User: A histidine in a loop beside a set of strands marks this site on MinC, the septum site-determining protein from Burkholderiaceae. The binder is a nanobody, numbered sequentially along its chain.

Target: MAPEQASEPVPVSNQPGGQTLVIDRPLRSGQQIYAKGDLVVLAPVSHGAEIIAEGNIHIYAPLRGRALAGVHGNHDARIFCTCLEPELISIAGIYRTTENPLPADVLGKAVQIRLEEEKLMIEPLRLT

Starting nanobody: EVQLVESGGGLVQAGGSLRLSCVASGITIKNRQMAWYRQPPGNERDWVATIFLERLFYADSVKGRFTVSRDNAKNTLYLQMNSLEPEDTATYYCWDSRNKIWGQGTLVTVSS

Computed backbone of the complex, before any changes:
Amino acid sequence: MAPEQASEPVPVSNQPGGQTLVIDRPLRSGQQIYAKGDLVVLAPVSHGAEIIAEGNIHIYAPLRGRALAGVHGNHDARIFCTCLEPELISIAGIYRTTENPLPADVLGKAVQIRLEEEKLMIEPLRLT
Amino acid sequence: EVQLVESGGGLVQAGGSLRLSCVASGITIKNRQMAWYRQPPGNERDWVATIFLERLFYADSVKGRFTVSRDNAKNTLYLQMNSLEPEDTATYYCWDSRNKIWGQGTLVTVSS
């Protein structure tokens, strides 16, 4: 067997730019949070509030505002939310607003949001 | 076929202003997530500003001094840079995150 050469650092499709930012307070209209890596939100994101991450976003509370994951083109970023009622969701600049209403099987439900072939896929989660 | 072409760089004294332009072809910039980055000589490329829909985001180092905007009719992204400082010296790049395309860059030099 030939010895394996030392490899260069492997490119990662999800390269967050920093540590995970955790927000444990409610976010109100006009407030904006920006994370260079992943973002974890443990309290409601109100209408008019905006959360942005270069990586993934996890929201363990109602999302009623705007969530923008993968903002530098990370198509592998995901949004996880326990109660999805958003003004806007976006991954890597591909977005959905209230102009395209959510179907009943995801509205107000726990979901995972990901890109598949440049289309936002909103998939129910079964938390219990 | 996507091309981003920056212009407007040059030599300016500290405290001065410049407006950079990025003309896009092969894409429509309206509502699209677009960004400005800069690379100081001998350093890594740093994020400067992003526009997405009607939202504007800025690095802390440029807040209050730089403004990103776009002209949809001209398919052009702008960066207005005011109160320039020597540490703003860099090559400035336009970025299309969806196609992962950089422009060629435009050099800004801020002298003391």

Model: None of these binders has been made or tested; structures and outcomes alike are computed.

User: Is binding impaired by changing serine 97 to phenylalanine and arginine 98 to glycine, in the nanobody's CDR3?

Model: Yes, it is predicted to be impaired. Neither version settles into a reliable pose, so contacts cannot explain why. The starting design stays.

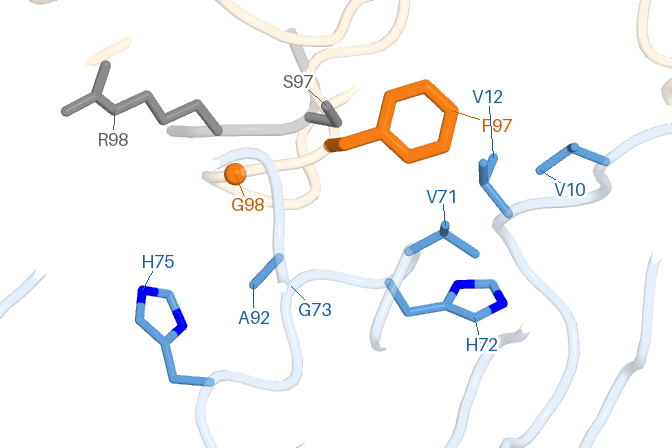
Serine 97 to phenylalanine and arginine 98 to glycine near target His72 and His75, with old side chains gray, new ones orange and target residues blue. These views use one predicted model apiece and draw its polar contacts as dashes; the description keeps to bonds found in a majority of the models.

User: With arginine 55 to tyrosine, in CDR2, does it bind less or more avidly?

Model: Far more avidly, by prediction. A definite pose emerges, with Tyr55 hydrogen-bonding to MinC's Glu50 and Arg66 and resting against Glu50, Ile52 and Leu68. A neutral ring probably suits this partly greasy, partly charged patch better than a positive charge. This becomes the best design so far.

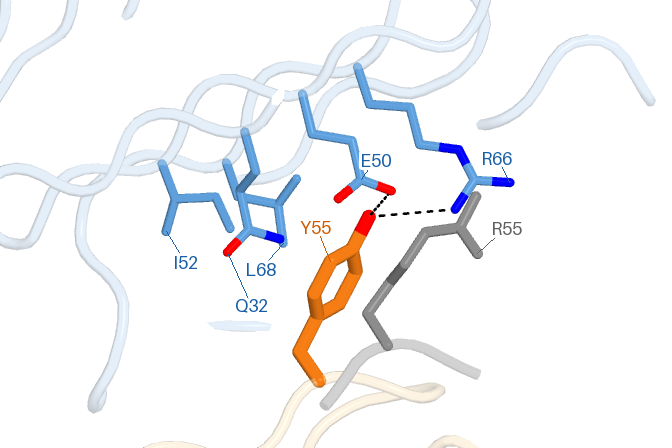
Arginine 55 to tyrosine, with target Glu50, Ile52, Arg66 and Leu68.

User: Predict the effect of phenylalanine 52 to asparagine, in CDR2, with tryptophan 95 to phenylalanine, in CDR3.

Model: Complex formation is predicted to be strongly disfavoured. Phe52 lies against MinC's Leu68, Ser90, Gly93 and Tyr95, while Trp95 has no lasting contact. The variant's pose is uncertain. Losing the Phe52 ring is a plausible cause, but this step cannot separate the changes.

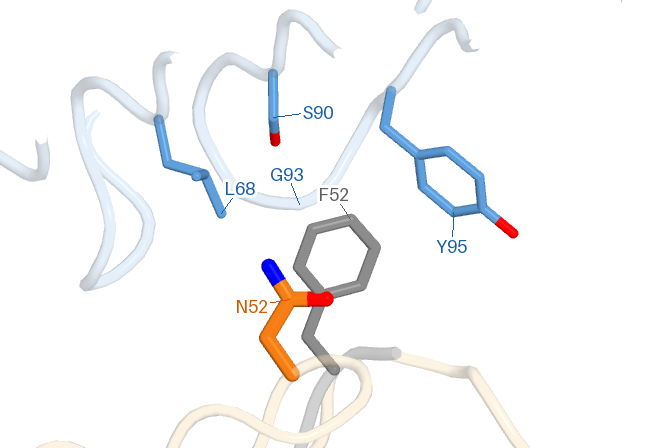
Phenylalanine 52 to asparagine, with target Leu68, Ser90, Gly93 and Tyr95.

User: How would you classify tyrosine 55 to asparagine?

Model: As sharply affinity-reducing in the model. Asn55 hydrogen-bonds to MinC's Gln32 and Glu50, but the ring's packing is gone and the pose moves. Hydrogen bonds alone seem insufficient here.

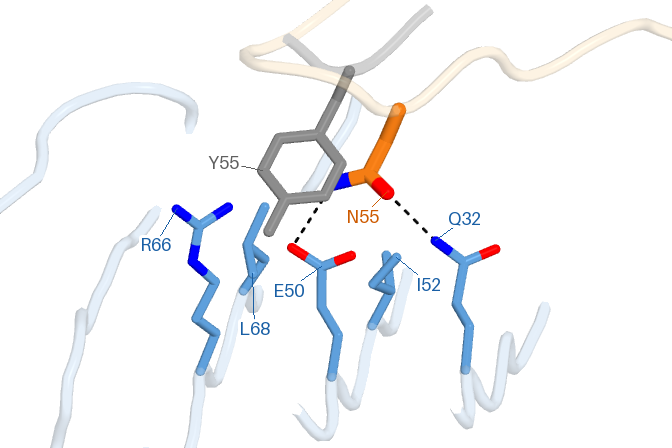
Tyrosine 55 to asparagine, with target Gln32, Glu50, Ile52 and Leu68.

User: Does phenylalanine 57 to glutamine, in CDR2, help or hurt?

Model: It hurts predicted binding badly. Phe57 sits against MinC's Tyr34, Ile52 and His72; with glutamine, no dependable pose remains. A flexible amide is probably a poor match for that largely nonpolar surface.

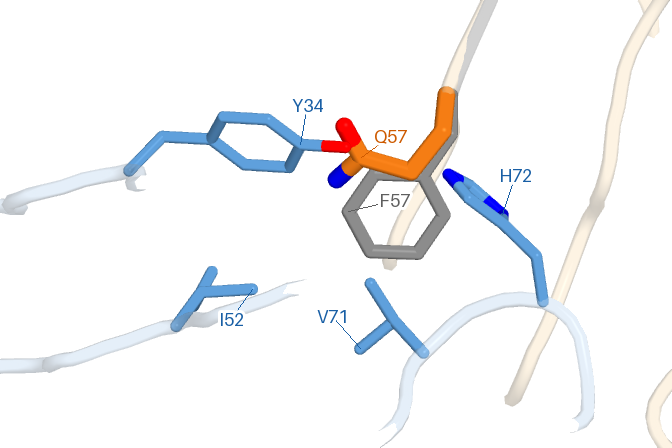
Phenylalanine 57 to glutamine, laid onto the earlier pose, with target Tyr34, Ile52 and His72.

User: How does asparagine 31 to arginine, in CDR1, affect the bound state?

Model: The modelled bound state is greatly destabilised. Asn31 only grazes MinC's Tyr95, and arginine finds no steady partner. The nanobody shifts, its Thr50 losing a hydrogen bond to target His72 and its Tyr55 leaving target Ile52. The cost seems indirect.

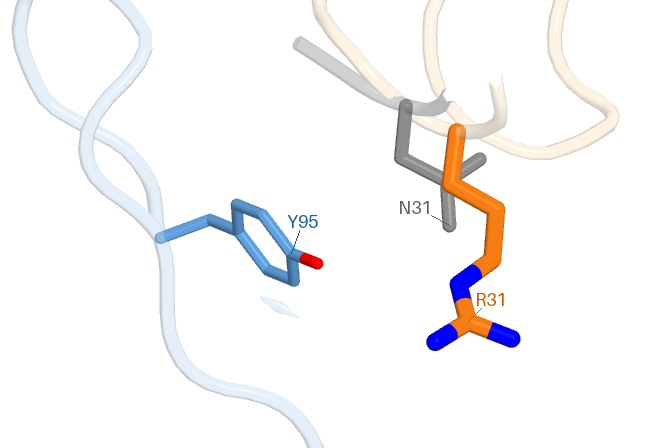
Asparagine 31 to arginine, with target Tyr95.

User: Is binding impaired by glutamine 33 to leucine, also in CDR1?

Model: Not at all; it is predicted to be greatly enhanced. Glutamine touches MinC's Gly93, whereas leucine covers Ala92 too, likely a better nonpolar fit to these small residues. In the adjusted pose, the nanobody's Ser97 hydrogen-bonds to target His75 and the Ala92 backbone, and its Lys100 meets His75. Leu33 joins Tyr55 in the best design so far.

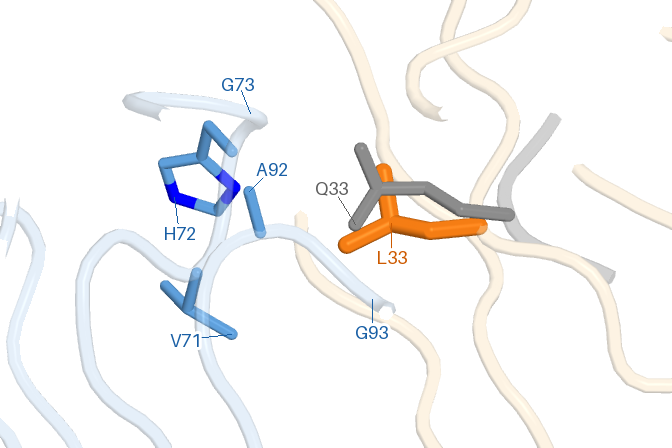
Glutamine 33 to leucine, with target Ala92 and Gly93.

User: Does leucine 53 to serine, in CDR2, bind less or more avidly than that design?

Model: Much less avidly, the model predicts. Leu53 leans on MinC's Tyr95, and serine seems too small and polar to replace it. Despite new packing elsewhere, the displaced nanobody loses contacts with target Ala92, Ser90 and His72 through its Leu33, Phe52 and Thr50.

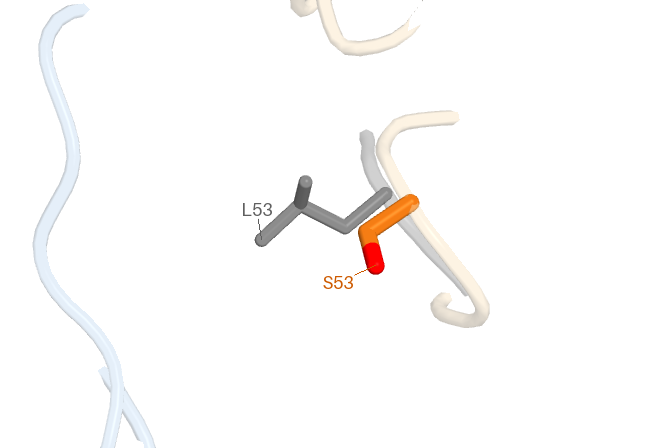
Leucine 53 to serine, with the old binder laid onto the new pose and no target residue near enough to draw.

User: Predict the outcome of phenylalanine 57 to tyrosine.

Model: Complex formation is expected to be heavily disfavoured. Phenylalanine contacts MinC's Tyr34, Ile52, Val71 and His72; tyrosine keeps Ile52 and meets Gln32 instead. The pose moves and the nanobody's Ser97 loses its hydrogen bonds. The added hydroxyl may be hard to accommodate.

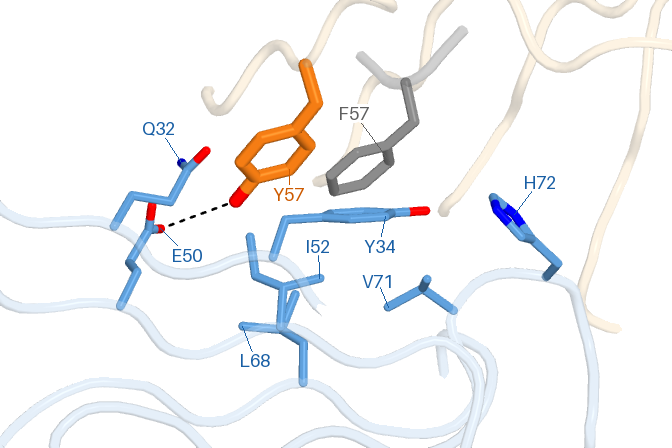
Phenylalanine 57 to tyrosine, with target Gln32, Tyr34, Ile52, Val71 and His72.

User: How would you classify leucine 33 to tyrosine?

Model: Strongly affinity-reducing, as computed. Tyrosine retains MinC's Ala92 and Gly93 and hydrogen-bonds to the backbone of Val71 and Gly73. The nanobody's Lys100 even gains a salt bridge with target Glu118. Yet its Thr50 and Phe57 leave target His72, and its Ser97 loses the bond to His75, suggesting the larger ring pushes the binder out of position.

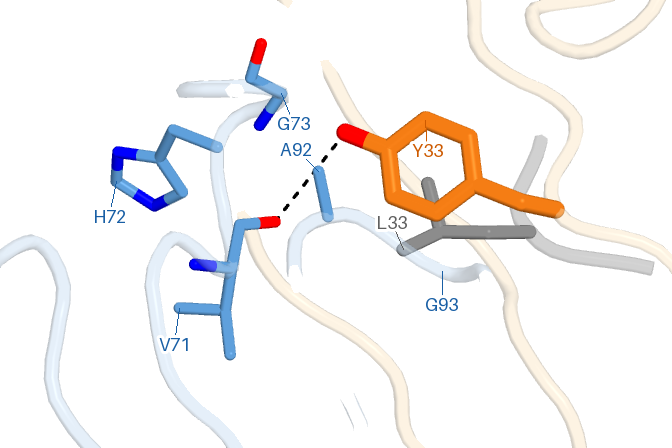
Leucine 33 to tyrosine, with target Val71, Gly73, Ala92 and Gly93.

User: Rate tyrosine 55 to asparagine together with tryptophan 95 to lysine.

Model: The pair hurts considerably in the prediction. Asn55 merely brushes the target patch that tyrosine grips, and Lys95 loses tryptophan's faint contact with MinC's His72 and Gly73. Asparagine already fares poorly alone, so lysine's share is unclear.

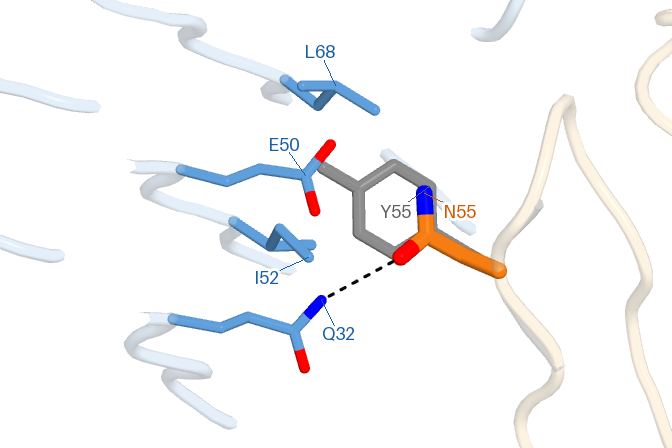
Tyrosine 55 to asparagine, the old binder laid onto the new pose, with target Glu50, Ile52 and Leu68.

User: What do threonine 50 to asparagine and phenylalanine 52 to threonine, both in CDR2, do to the bound state?

Model: They are predicted to destabilise it severely. Position 50 trades its hydrogen bond with MinC's His72 for one to the Val71 backbone, while Thr52 only skims Gly93, leaving the rest of the ring's footprint bare. The nanobody's Ser97 and Lys100 also let go of target His75. Either change could contribute.

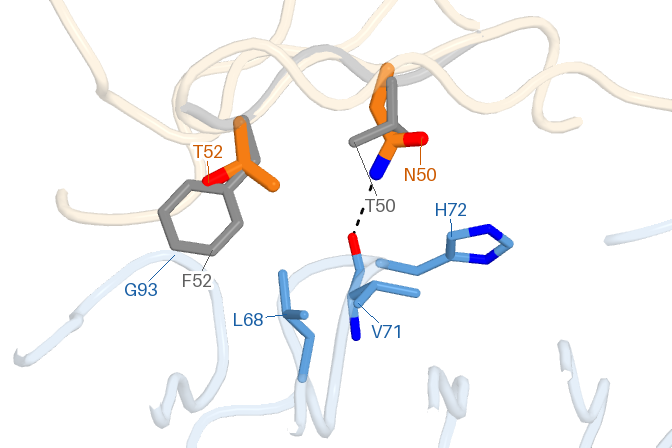
Threonine 50 to asparagine and phenylalanine 52 to threonine, the old binder laid onto the new pose, with target Leu68, Val71, His72 and Gly93.

User: Is binding impaired by tyrosine 55 to isoleucine with asparagine 99 to leucine, in CDR3?

Model: No, predicted binding improves. Ile55 gives up tyrosine's hydrogen bonds but still packs against MinC's Glu50 and Leu68, suggesting that nonpolar bulk matters more. Asn99 grazes target Glu118; Leu99 has no regular partner. The pose shifts, with the nanobody's Tyr37 replacing Thr50 in bonding to target His72, and its Trp47 and Leu53 reaching target Tyr34 and Leu88. Neither change earns sole credit, and both enter the best design so far.

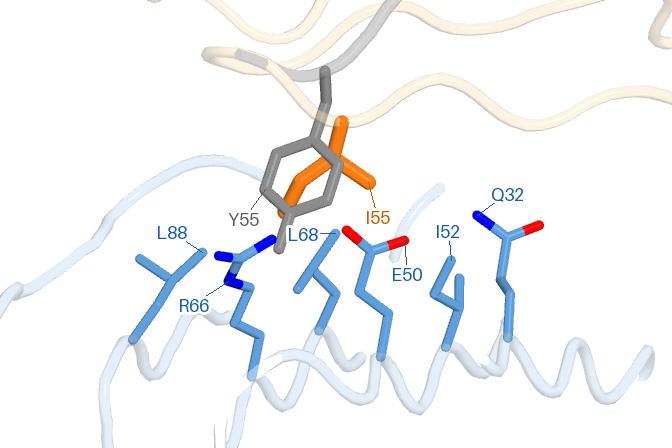
Tyrosine 55 to isoleucine, with target Glu50, Arg66 and Leu68.

User: From there, does phenylalanine 52 to asparagine alone bind less or more avidly?

Model: Far less avidly, by prediction. Asn52 keeps MinC's Leu68 and hydrogen-bonds to Ser90, but abandons Gly93 and Tyr95. This isolated change suggests that a polar bond cannot replace the ring's broad coverage.

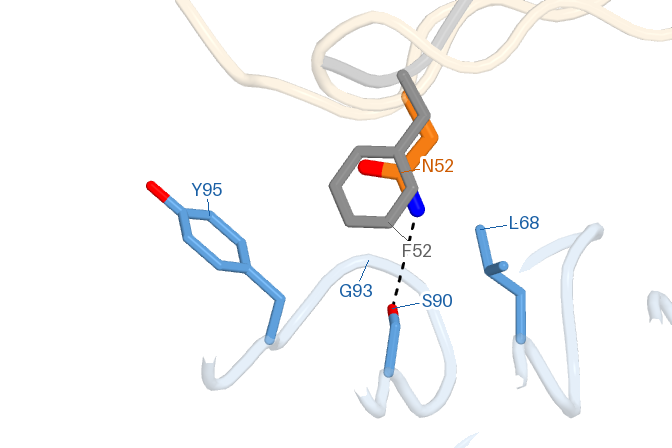
Phenylalanine 52 to asparagine, with target Leu68, Ser90, Gly93 and Tyr95.

User: Predict the outcome of leucine 33 to phenylalanine with phenylalanine 57 to tyrosine.

Model: Complex formation is predicted to suffer greatly. Phe33 touches MinC's Val71 and Gly93, as leucine now does, while position 57 loses target Leu68. The shifted nanobody drops the hydrogen bonds from its Tyr37 to target His72 and its Lys100 to the Gly73 backbone. Tyr57 also does poorly alone, so Phe33 cannot be judged separately.

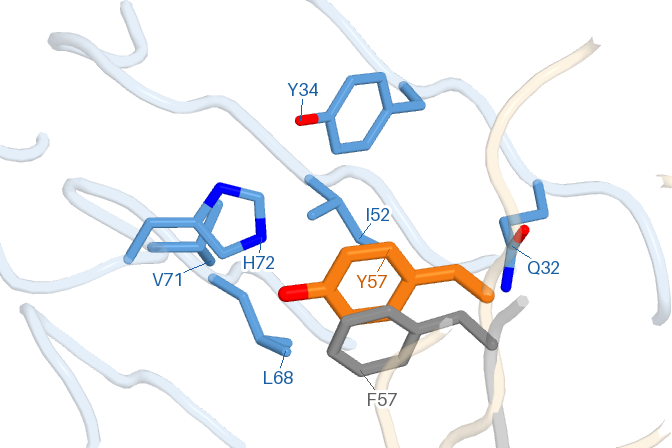
Phenylalanine 57 to tyrosine, with target Tyr34, Ile52, Leu68 and Val71.

User: How would you classify lysine 100 to isoleucine, in CDR3?

Model: Roughly neutral for predicted affinity. The hydrogen bond to MinC's Gly73 backbone disappears, so it seems dispensable. Target His72 now bonds to the nanobody's Trp47 and Thr50 instead of Tyr37. The best design so far keeps its lysine.

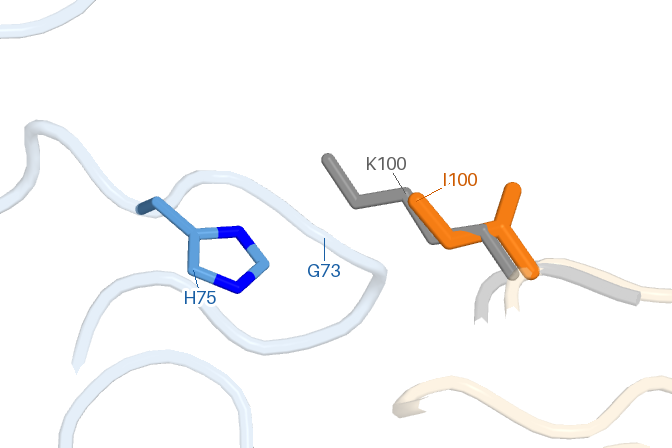
Lysine 100 to isoleucine, with target Gly73 and His75.

User: Rate phenylalanine 52 to asparagine with isoleucine 55 to leucine.

Model: Together they hurt predicted binding severely. Asn52 swaps the ring's packing for a hydrogen bond to MinC's Val71 backbone, and position 55 moves from target Glu50 and Leu68 to Pro9 and Ile52. The nanobody's Tyr37 and Trp47 lose their holds on target His72 and Tyr34. Asn52 is damaging alone, so leucine's effect remains uncertain.

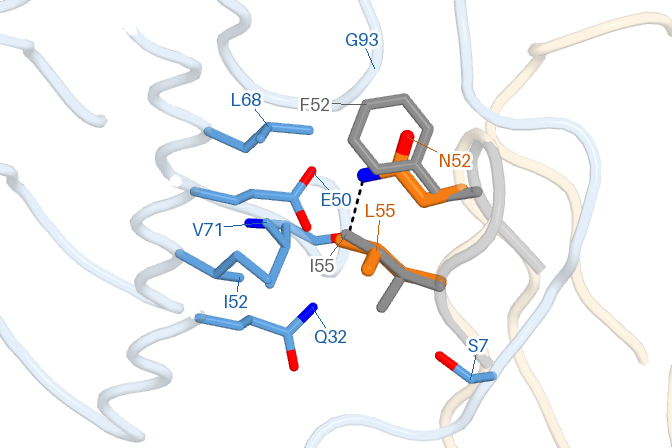
Phenylalanine 52 to asparagine and isoleucine 55 to leucine, the old binder laid onto the new pose, with target Ile52, Leu68 and Val71.

User: Which design comes out best overall?

Model: The one carrying glutamine 33 to leucine, arginine 55 to isoleucine and asparagine 99 to leucine. It has a confidently modelled interface and far better predicted binding than the start.

Final nanobody: EVQLVESGGGLVQAGGSLRLSCVASGITIKNRLMAWYRQPPGNERDWVATIFLEILFYADSVKGRFTVSRDNAKNTLYLQMNSLEPEDTATYYCWDSRLKIWGQGTLVTVSS

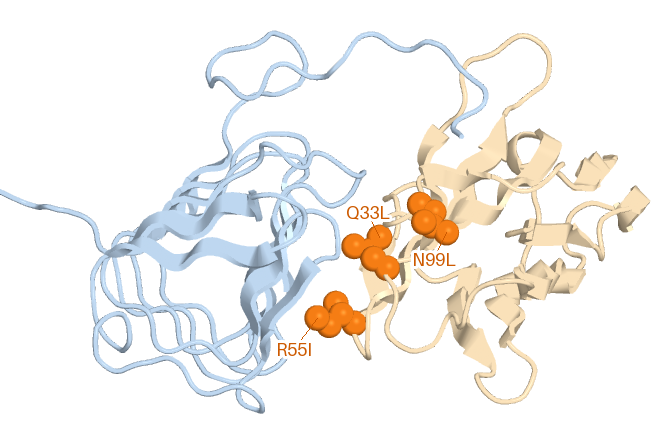
The whole final complex, target pale blue and binder pale orange, with side chains that differ from the start as orange spheres.

User: What does this target want from a binder?

Model: The predictions favour a largely nonpolar CDR2 spread over MinC's strands. That means Phe52 against target Leu68, Ser90, Gly93 and Tyr95; Leu53 against target Leu88 and Tyr95; isoleucine or tyrosine at 55 against target Glu50 and Leu68; and Phe57 against target Tyr34, Ile52, Leu68 and Val71. In CDR1, leucine at 33 suits target Val71 and Gly93.

Around this core, the nanobody's Tyr37, Trp47 and Trp95 meet target His72, its Glu54 forms a salt bridge with target Arg66, and its Leu56 backbone bonds to target Gln32, though no step isolates their value. Position 100 tolerates isoleucine.

The predictions argue against small or polar replacements at 52, 53, 55 and 57, tyrosine at 33 or 57, and arginine at 31 or 55. Above all, they disfavour trading broad nonpolar packing for a hydrogen bond.